Student: The target is the small subunit of exodeoxyribonuclease 7 from Bacteroidota, or possibly one domain of it: MNKVNDDLTYQQALEELENIVEALEDETIPVDELAIKVKRASDLIEFCQAKLTETDEEVKKILTYLEDKTKK

The starting design is a minibinder of 94 residues: SSSRIRRRIRRAIRRILRLIRLSGFLLPERERARERDEDDDDDDDDEEEEEEEEEELNALAMYFLIRIGPRLLTELQVLLQMYVRLYAAEVADD

The two are predicted to dock like this:
Amino acid sequence: MNKVNDDLTYQQALEELENIVEALEDETIPVDELAIKVKRASDLIEFCQAKLTETDEEVKKILTYLEDKTKK
Amino acid sequence: SSSRIRRRIRRAIRRILRLIRLSGFLLPERERARERDEDDDDDDDDEEEEEEEEEELNALAMYFLIRIGPRLLTELQVLLQMYVRLYAAEVADD
Repeated sequence: MNKVNDDLTYQQALEELENIVEALEDETIPVDELAIKVKRASDLIEFCQAKLTETDEEVKKILTYLEDKTKK
Repeated sequence: SSSRIRRRIRRAIRRILRLIRLSGFLLPERERARERDEDDDDDDDDEEEEEEEEEELNALAMYFLIRIGPRLLTELQVLLQMYVRLYAAEVADD
């Protein structure tokens, strides 16, 4: 099994995002490095949003199920 | 001032990440791999009723993640950019 390939998993993206947020508490980080980390965080955020959209079809099944239970 | 604002932004960022992690906590159910003796599938129906409650919780978590997660992620992106701008402004201040 390949490690994570080039693609991140949702869990890995969240973990890296948390690491970036933790780095923000260290206010000795150089501005250039911070900007790079925030750019990376932005990419991670977009990845997570795409992952959630990819799962959206399963969610639509769940929503339909819940709506049927609550009747109209 | 700027230091206080940055601290509030960091706090909001953590809160958003915490909400997102809560949703993800229910998503990946594979970490429970104590797999020595999990052959316990012959019980009849003991598990069905307890699993039904857990299944509803998982469905709510999935719904929350899919519906709210993108908004939380967008806010997180905005907060991160605001933080960088405040941080850079403080460093650039002569």

Where do they meet?

Tutor: Along the target's helices. The binder's first helix lies against target Leu14, Leu17, Val21 and Leu24, with arginines pairing with nearby target glutamates. Its second helix follows a largely nonpolar stripe from target Val31 through Ile45 and Leu52 to Leu63. All the structures are predicted, and each verdict on binding comes from scoring their interfaces, with nothing measured.

Student: Each trial alters the running best, initially the starting design. What does Y83Q do?

Tutor: It is predicted to destabilize the complex greatly. Binder Tyr83, in the second helix, rests against target Leu24 and Leu34 and hydrogen bonds to Glu27 and the Leu24 backbone. With glutamine, the binder cannot be placed reliably. Glutamine can also hydrogen bond, so the missing feature may be the ring's size and reach. Tyrosine stays.

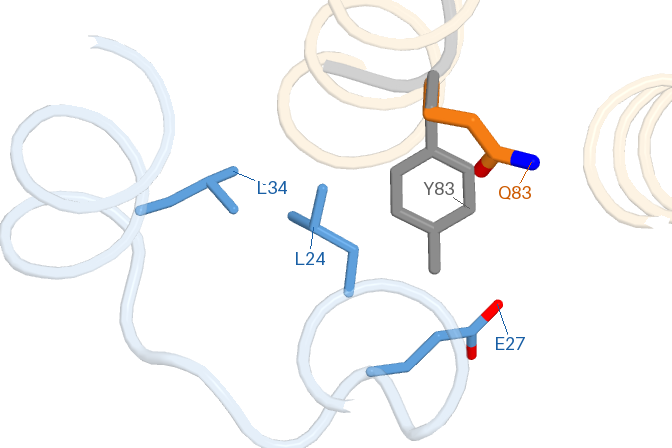
Y83Q is shown with the old side chain gray, the new one orange, and target Leu24, Glu27 and Leu34 blue. Dashes in these pictures mark polar contacts in a single prediction; the text counts only contacts that most of the models share.

Student: What about P28V, in the first helix?

Tutor: Predicted binding is essentially unchanged. Binder Pro28 has no lasting contact with the target, while valine reaches target Gln11. That added touch apparently counts for little, and the replacement is not kept.

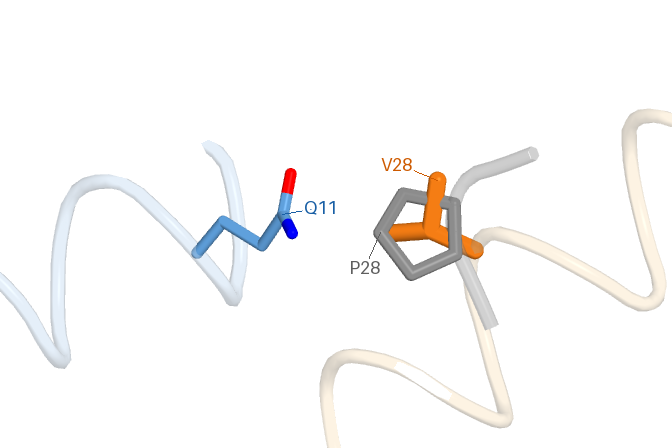
P28V is shown beside target Gln11.

Student: And P70Y, in the second helix?

Tutor: It ranks far better and becomes the running best. Binder Tyr70 keeps proline's backbone hydrogen bond to target Gln49 and its contact with Leu52, and adds packing against Gln49. Elsewhere, binder Arg10 and Glu52 gain salt bridges to target Glu25 and Lys69, respectively, and binder Glu56 meets target Leu66. Binder Leu65 leaves target Leu52, and binder Tyr83 loses its bond to target Glu27. The ring may help, but so may removing proline, which lacks the backbone NH that a regular helix uses.

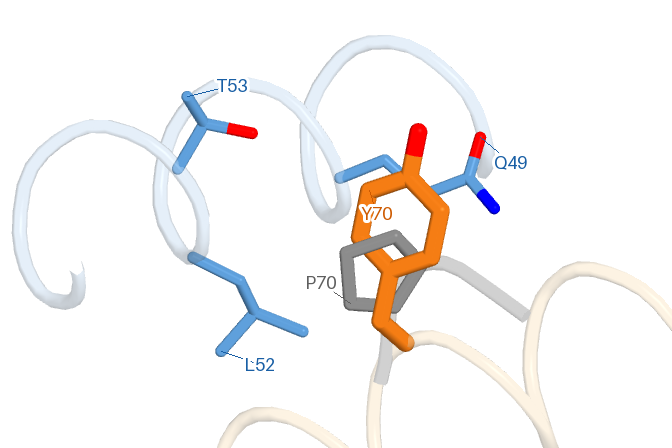
P70Y is shown with target Gln49, Leu52 and Thr53.

Student: With Tyr70 in place, how does V84P fare?

Tutor: It is computed to be highly unfavorable. Binder Val84 nestles against target Leu34, Ala35 and Val38, whereas the proline variant has no dependable bound arrangement. Proline probably distorts the second helix where it must fit this nonpolar patch. Valine stays.

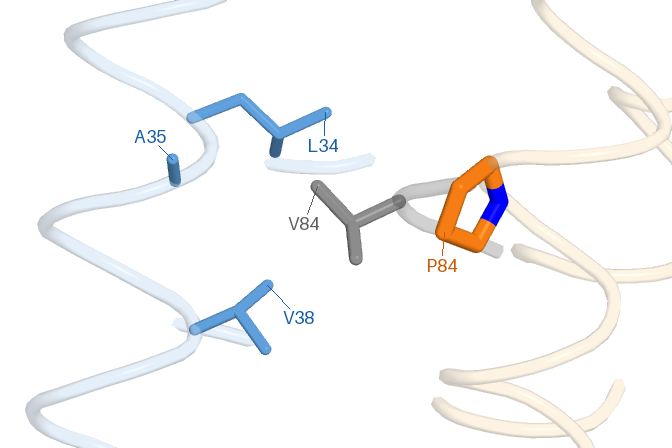
V84P is laid onto the earlier design's pose, near target Leu34, Ala35 and Val38.

Student: What happens with L17M and P28Q together?

Tutor: Predicted binding is improved, and both enter the running best. In the first helix, binder Met17 covers target Leu17, Glu18 and Val21, just as leucine did, while binder Gln28 makes a contact with target Gln11 that proline lacked. The backbone of binder Gly24 also bonds to that glutamine, and binder Arg14 and Arg21 gain packing on target Glu25 and Leu14, respectively. Binder Arg6 loses its salt bridge to target Glu27. Flexible methionine may fit better, or the helix may settle closer to the target, but neither replacement is tested alone.

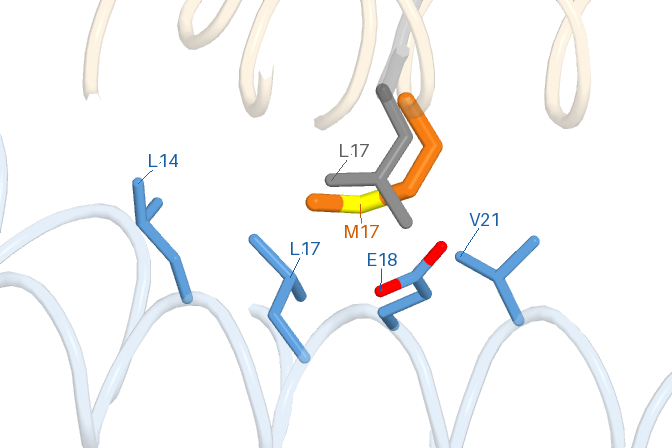
L17M is shown among target Leu14, Leu17, Glu18 and Val21.

Student: How does Y63R compare with that design?

Tutor: It ranks about the same and is not adopted. Binder Tyr63 leans on target Leu63. Arginine keeps that contact, reaches target Val59 and Lys60, and forms a salt bridge with Asp56. However, binder Arg67 loses its own bridge to that aspartate, and Arg63 takes its place near the like charge of target Lys60. One arginine seems mostly to be substituting for another.

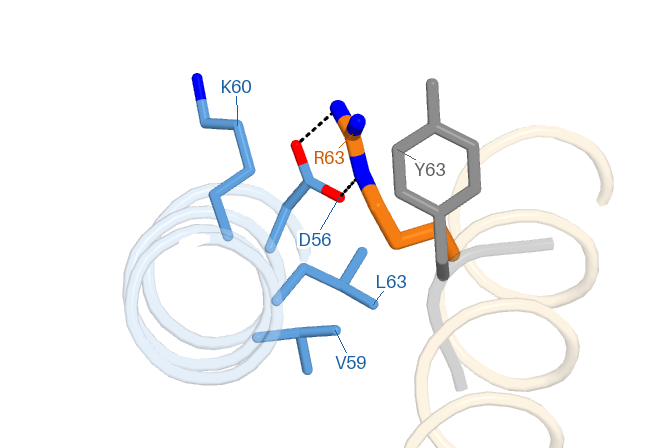
Y63R is shown with target Asp56, Val59, Lys60 and Leu63.

Student: What does E52D do?

Tutor: It is computed to be roughly neutral. Binder Glu52, in the second helix, both lies against target Lys69 and pairs with its charge. The shorter aspartate retains only the salt bridge, suggesting that the packing adds little. The running best keeps glutamate.

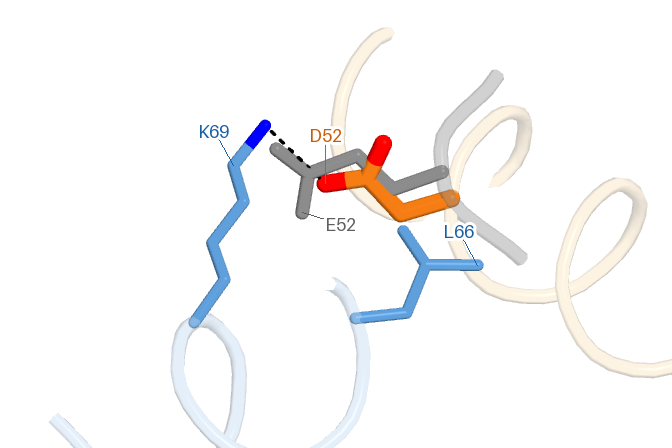
E52D is shown near target Leu66 and Lys69.

Student: And the pair M62E and G69E?

Tutor: That variant is far inferior by the score and is discarded. In the second helix, binder Met62 contacts target Val59, and binder Gly69 just grazes target Leu52. With two glutamates, the prediction finds no trustworthy placement. Putting charge against nonpolar residues probably costs favorable interactions with water, though this trial cannot say which replacement is responsible.

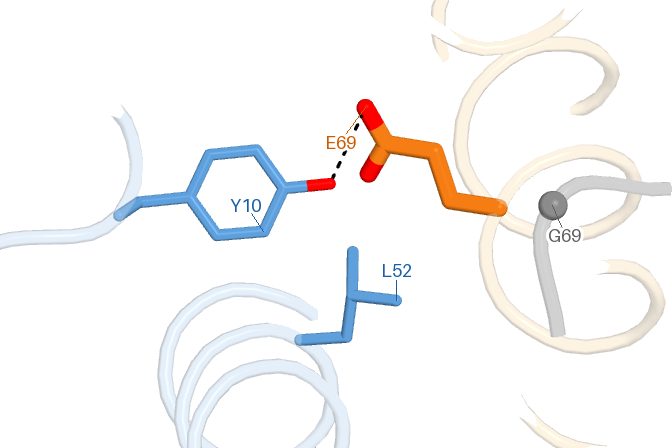
G69E is shown with target Tyr10 and Leu52.

Student: What about D37V?

Tutor: Predicted binding stays much the same. Binder Asp37 sits in a loop, and neither it nor valine engages the target consistently, which probably explains why losing the charge matters so little. It is not carried forward.

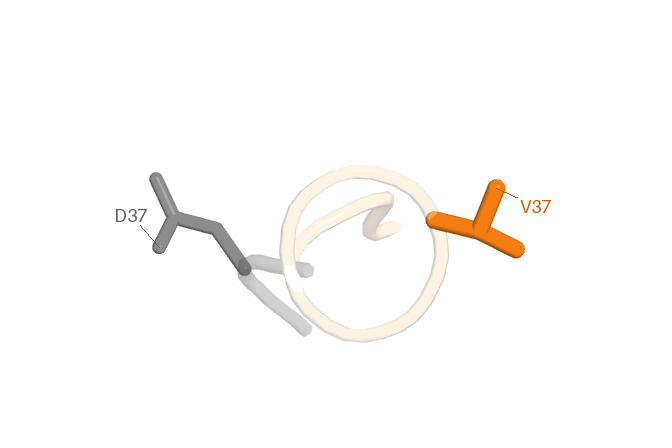
D37V is shown with the old binder laid onto the new pose and no target residue close enough to draw.

Student: How does L76G turn out?

Tutor: Predicted binding is sharply reduced. Binder Leu76 spans target Leu17 and Ile45, two nonpolar residues far apart in sequence, and the glycine variant has no convincing docked position. Glycine removes the side chain and makes a helix more flexible, and either effect could contribute. Leucine stays.

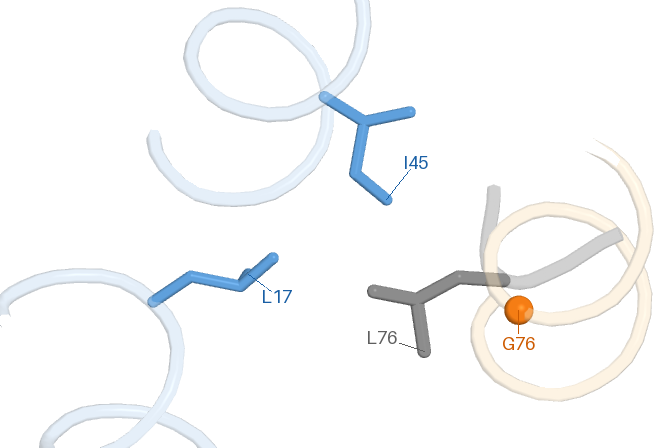
L76G is shown with target Leu17 and Ile45.

Student: What does Y70T give?

Tutor: It ranks about level with the running best, which keeps tyrosine. Binder Thr70 only brushes target Gln49 and Leu52, without tyrosine's fuller packing or the backbone hydrogen bond. Since those contacts appear dispensable, the earlier gain from P70Y may owe more to removing proline than to adding a ring.

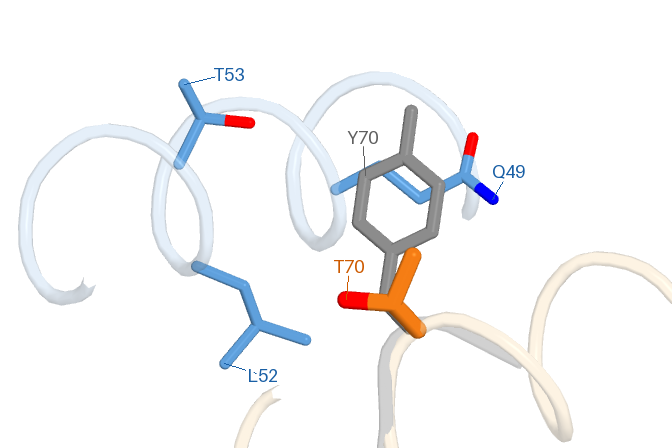
Y70T is shown with target Gln49, Leu52 and Thr53.

Student: What happens when R21V comes with L80E?

Tutor: The pair is predicted to destabilize the complex severely and is dropped. Binder Arg21 touches target Leu14 and forms a salt bridge with Glu18, and valine does neither. Binder Leu80 lightly contacts target Leu24, Val38, Ala41 and Ile45, while glutamate there presses against Val38. The binder also shifts, and its Arg10 loses the bridges to target Glu25 and Glu27. Lost charge pairing and an acid in nonpolar surroundings are both plausible causes, which this trial cannot separate.

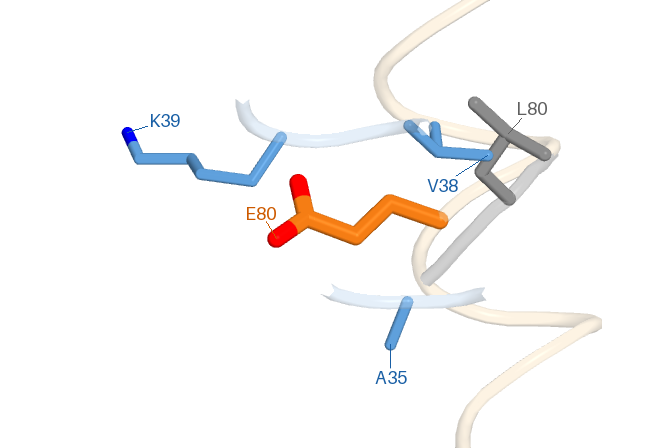
L80E is shown near target Ala35, Val38 and Lys39, with the old binder laid onto the new pose.

Student: And I66K with Y70N?

Tutor: Together they rank worse, so neither is kept. Binder Ile66 sits against target Leu52, Thr55 and Asp56, of which lysine retains only Leu52. Binder Asn70 keeps the backbone bond to target Gln49 and adds a further hydrogen bond, but lacks tyrosine's packing. Binder Glu52 also parts from target Lys69. Because threonine is tolerated at binder position 70, I suspect the lysine, although asparagine could behave differently.

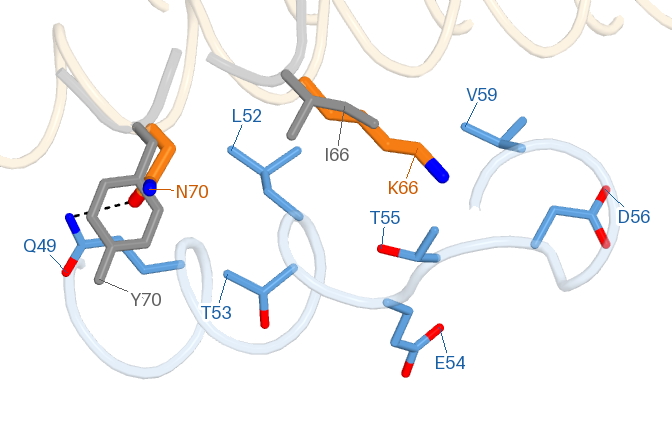
I66K and Y70N are shown with target residues including Gln49, Leu52, Thr55 and Asp56.

Student: How about G69E paired with Q77F?

Tutor: Predicted binding is about unchanged, and the running best stands. Where binder Gly69 skims target Leu52, glutamate packs against both Leu52 and Tyr10 and hydrogen bonds to the tyrosine. Binder position 77 trades glutamine's contact with target Ile45 for phenylalanine's with Ser42. Glu69 can therefore be accommodated in this binder, which points toward M62E as the trouble in the earlier pair, without proving it.

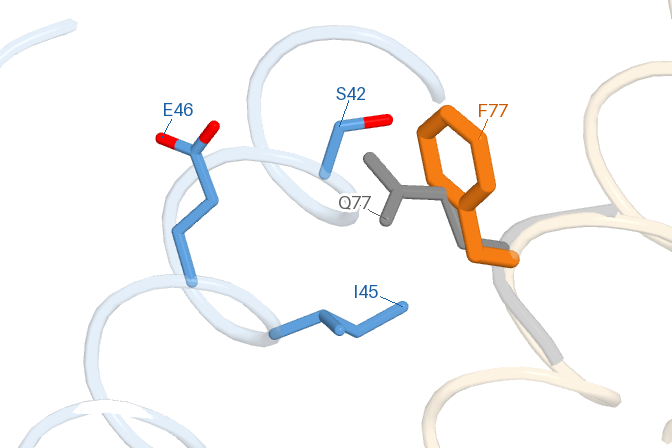
Q77F is shown with target Ser42, Ile45 and Glu46.

Student: What does A59L do?

Tutor: It is neither clearly superior nor inferior by the score. Binder Ala59 touches target Leu63, and leucine extends to Val59 and Ile62 as well, while binder Glu52 loses its packing on target Lys69. The contacts do not make clear why the wider nonpolar coverage brings no gain. Alanine stays.

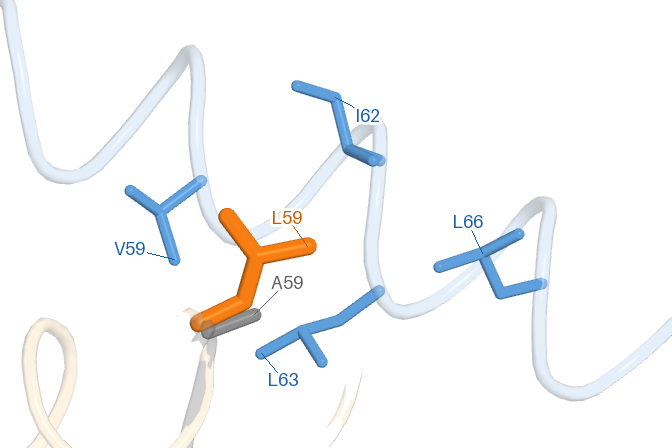
A59L is shown with target Val59, Ile62, Leu63 and Leu66.

Student: And I66Q?

Tutor: It is computed to be unfavorable and is set aside. Binder Gln66 still meets target Leu52 and Thr55, but exchanges packing on Asp56 for a hydrogen bond to its backbone. Binder Arg67 loses its bridge to that aspartate, and binder Tyr70 comes away from target Leu52. Together with the lysine variant, this suggests that position 66 is better served by a nonpolar side chain.

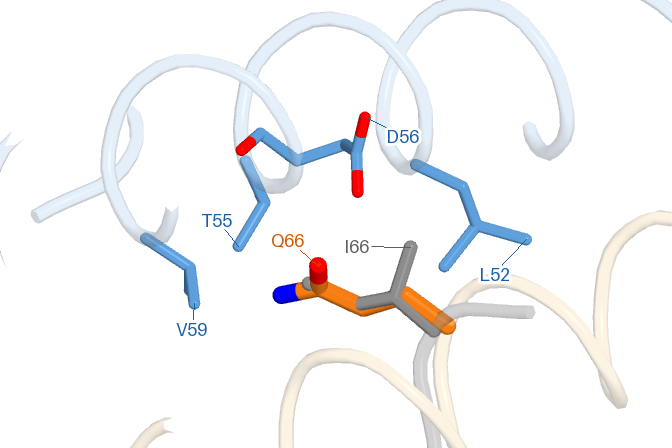
I66Q is shown with target Leu52, Thr55, Asp56 and Val59.

Student: What about R10M, in the first helix?

Tutor: It ranks much the same and is not retained. Methionine preserves binder Arg10's packing on target Leu24 and Glu25, but gives up the contact with Glu27 and the salt bridges to both glutamates. Binder Arg6 and Arg7 now pair with target Glu27, which may compensate.

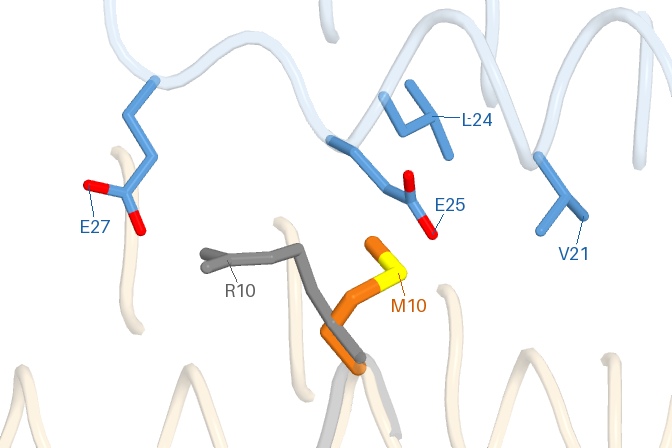
R10M is shown with target Val21, Leu24, Glu25 and Glu27.

Student: Which design is best overall?

Tutor: The one carrying L17M, P28Q and P70Y. It ranks far better than the start, and its interface is predicted with confidence. Its sequence is: SSSRIRRRIRRAIRRIMRLIRLSGFLLQERERARERDEDDDDDDDDEEEEEEEEEELNALAMYFLIRIGYRLLTELQVLLQMYVRLYAAEVADD

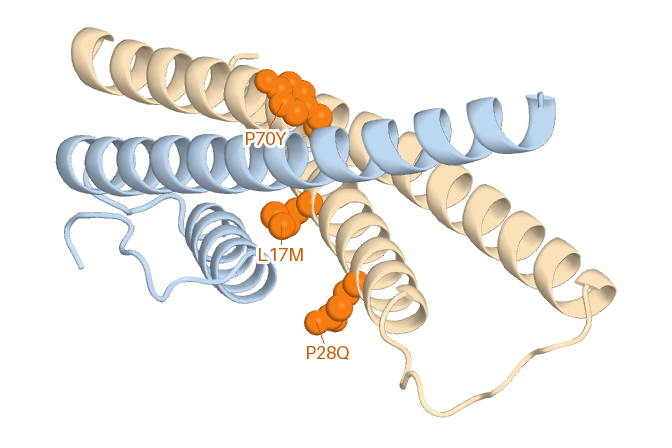
The whole final complex is shown with the target pale blue, the binder pale orange, and the side chains changed by L17M, P28Q and P70Y as orange spheres.

Student: So what does this target want from a binder?

Tutor: The predictions favor an uninterrupted second helix that lays nonpolar side chains along the target's stripe. Single replacements give the clearest support for binder Ile66 by target Leu52, binder Leu76 between target Leu17 and Ile45, and aromatic binder Tyr83 by target Leu34. Valine suits binder position 84 far better than proline, while position 70 accepts tyrosine or threonine. Binder Leu73, Tyr87 and Val91 extend the modelled interface but are untested.

In the first helix, the predictions favor binder Met17 and Gln28 as a pair, with arginines facing target Glu18, Glu25 and Glu27, though binder Arg10 is replaceable. Binder positions 37, 52, 59 and 63 also tolerate the replacements tried, and extra contacts alone do not ensure better predicted binding.

What the predictions disfavor in the binder is proline at 70 or 84, glycine at 76, and glutamine at 66 or 83. On the less certain evidence of paired replacements, they also favor keeping Arg21 and keeping charge out of the nonpolar positions 62, 66 and 80.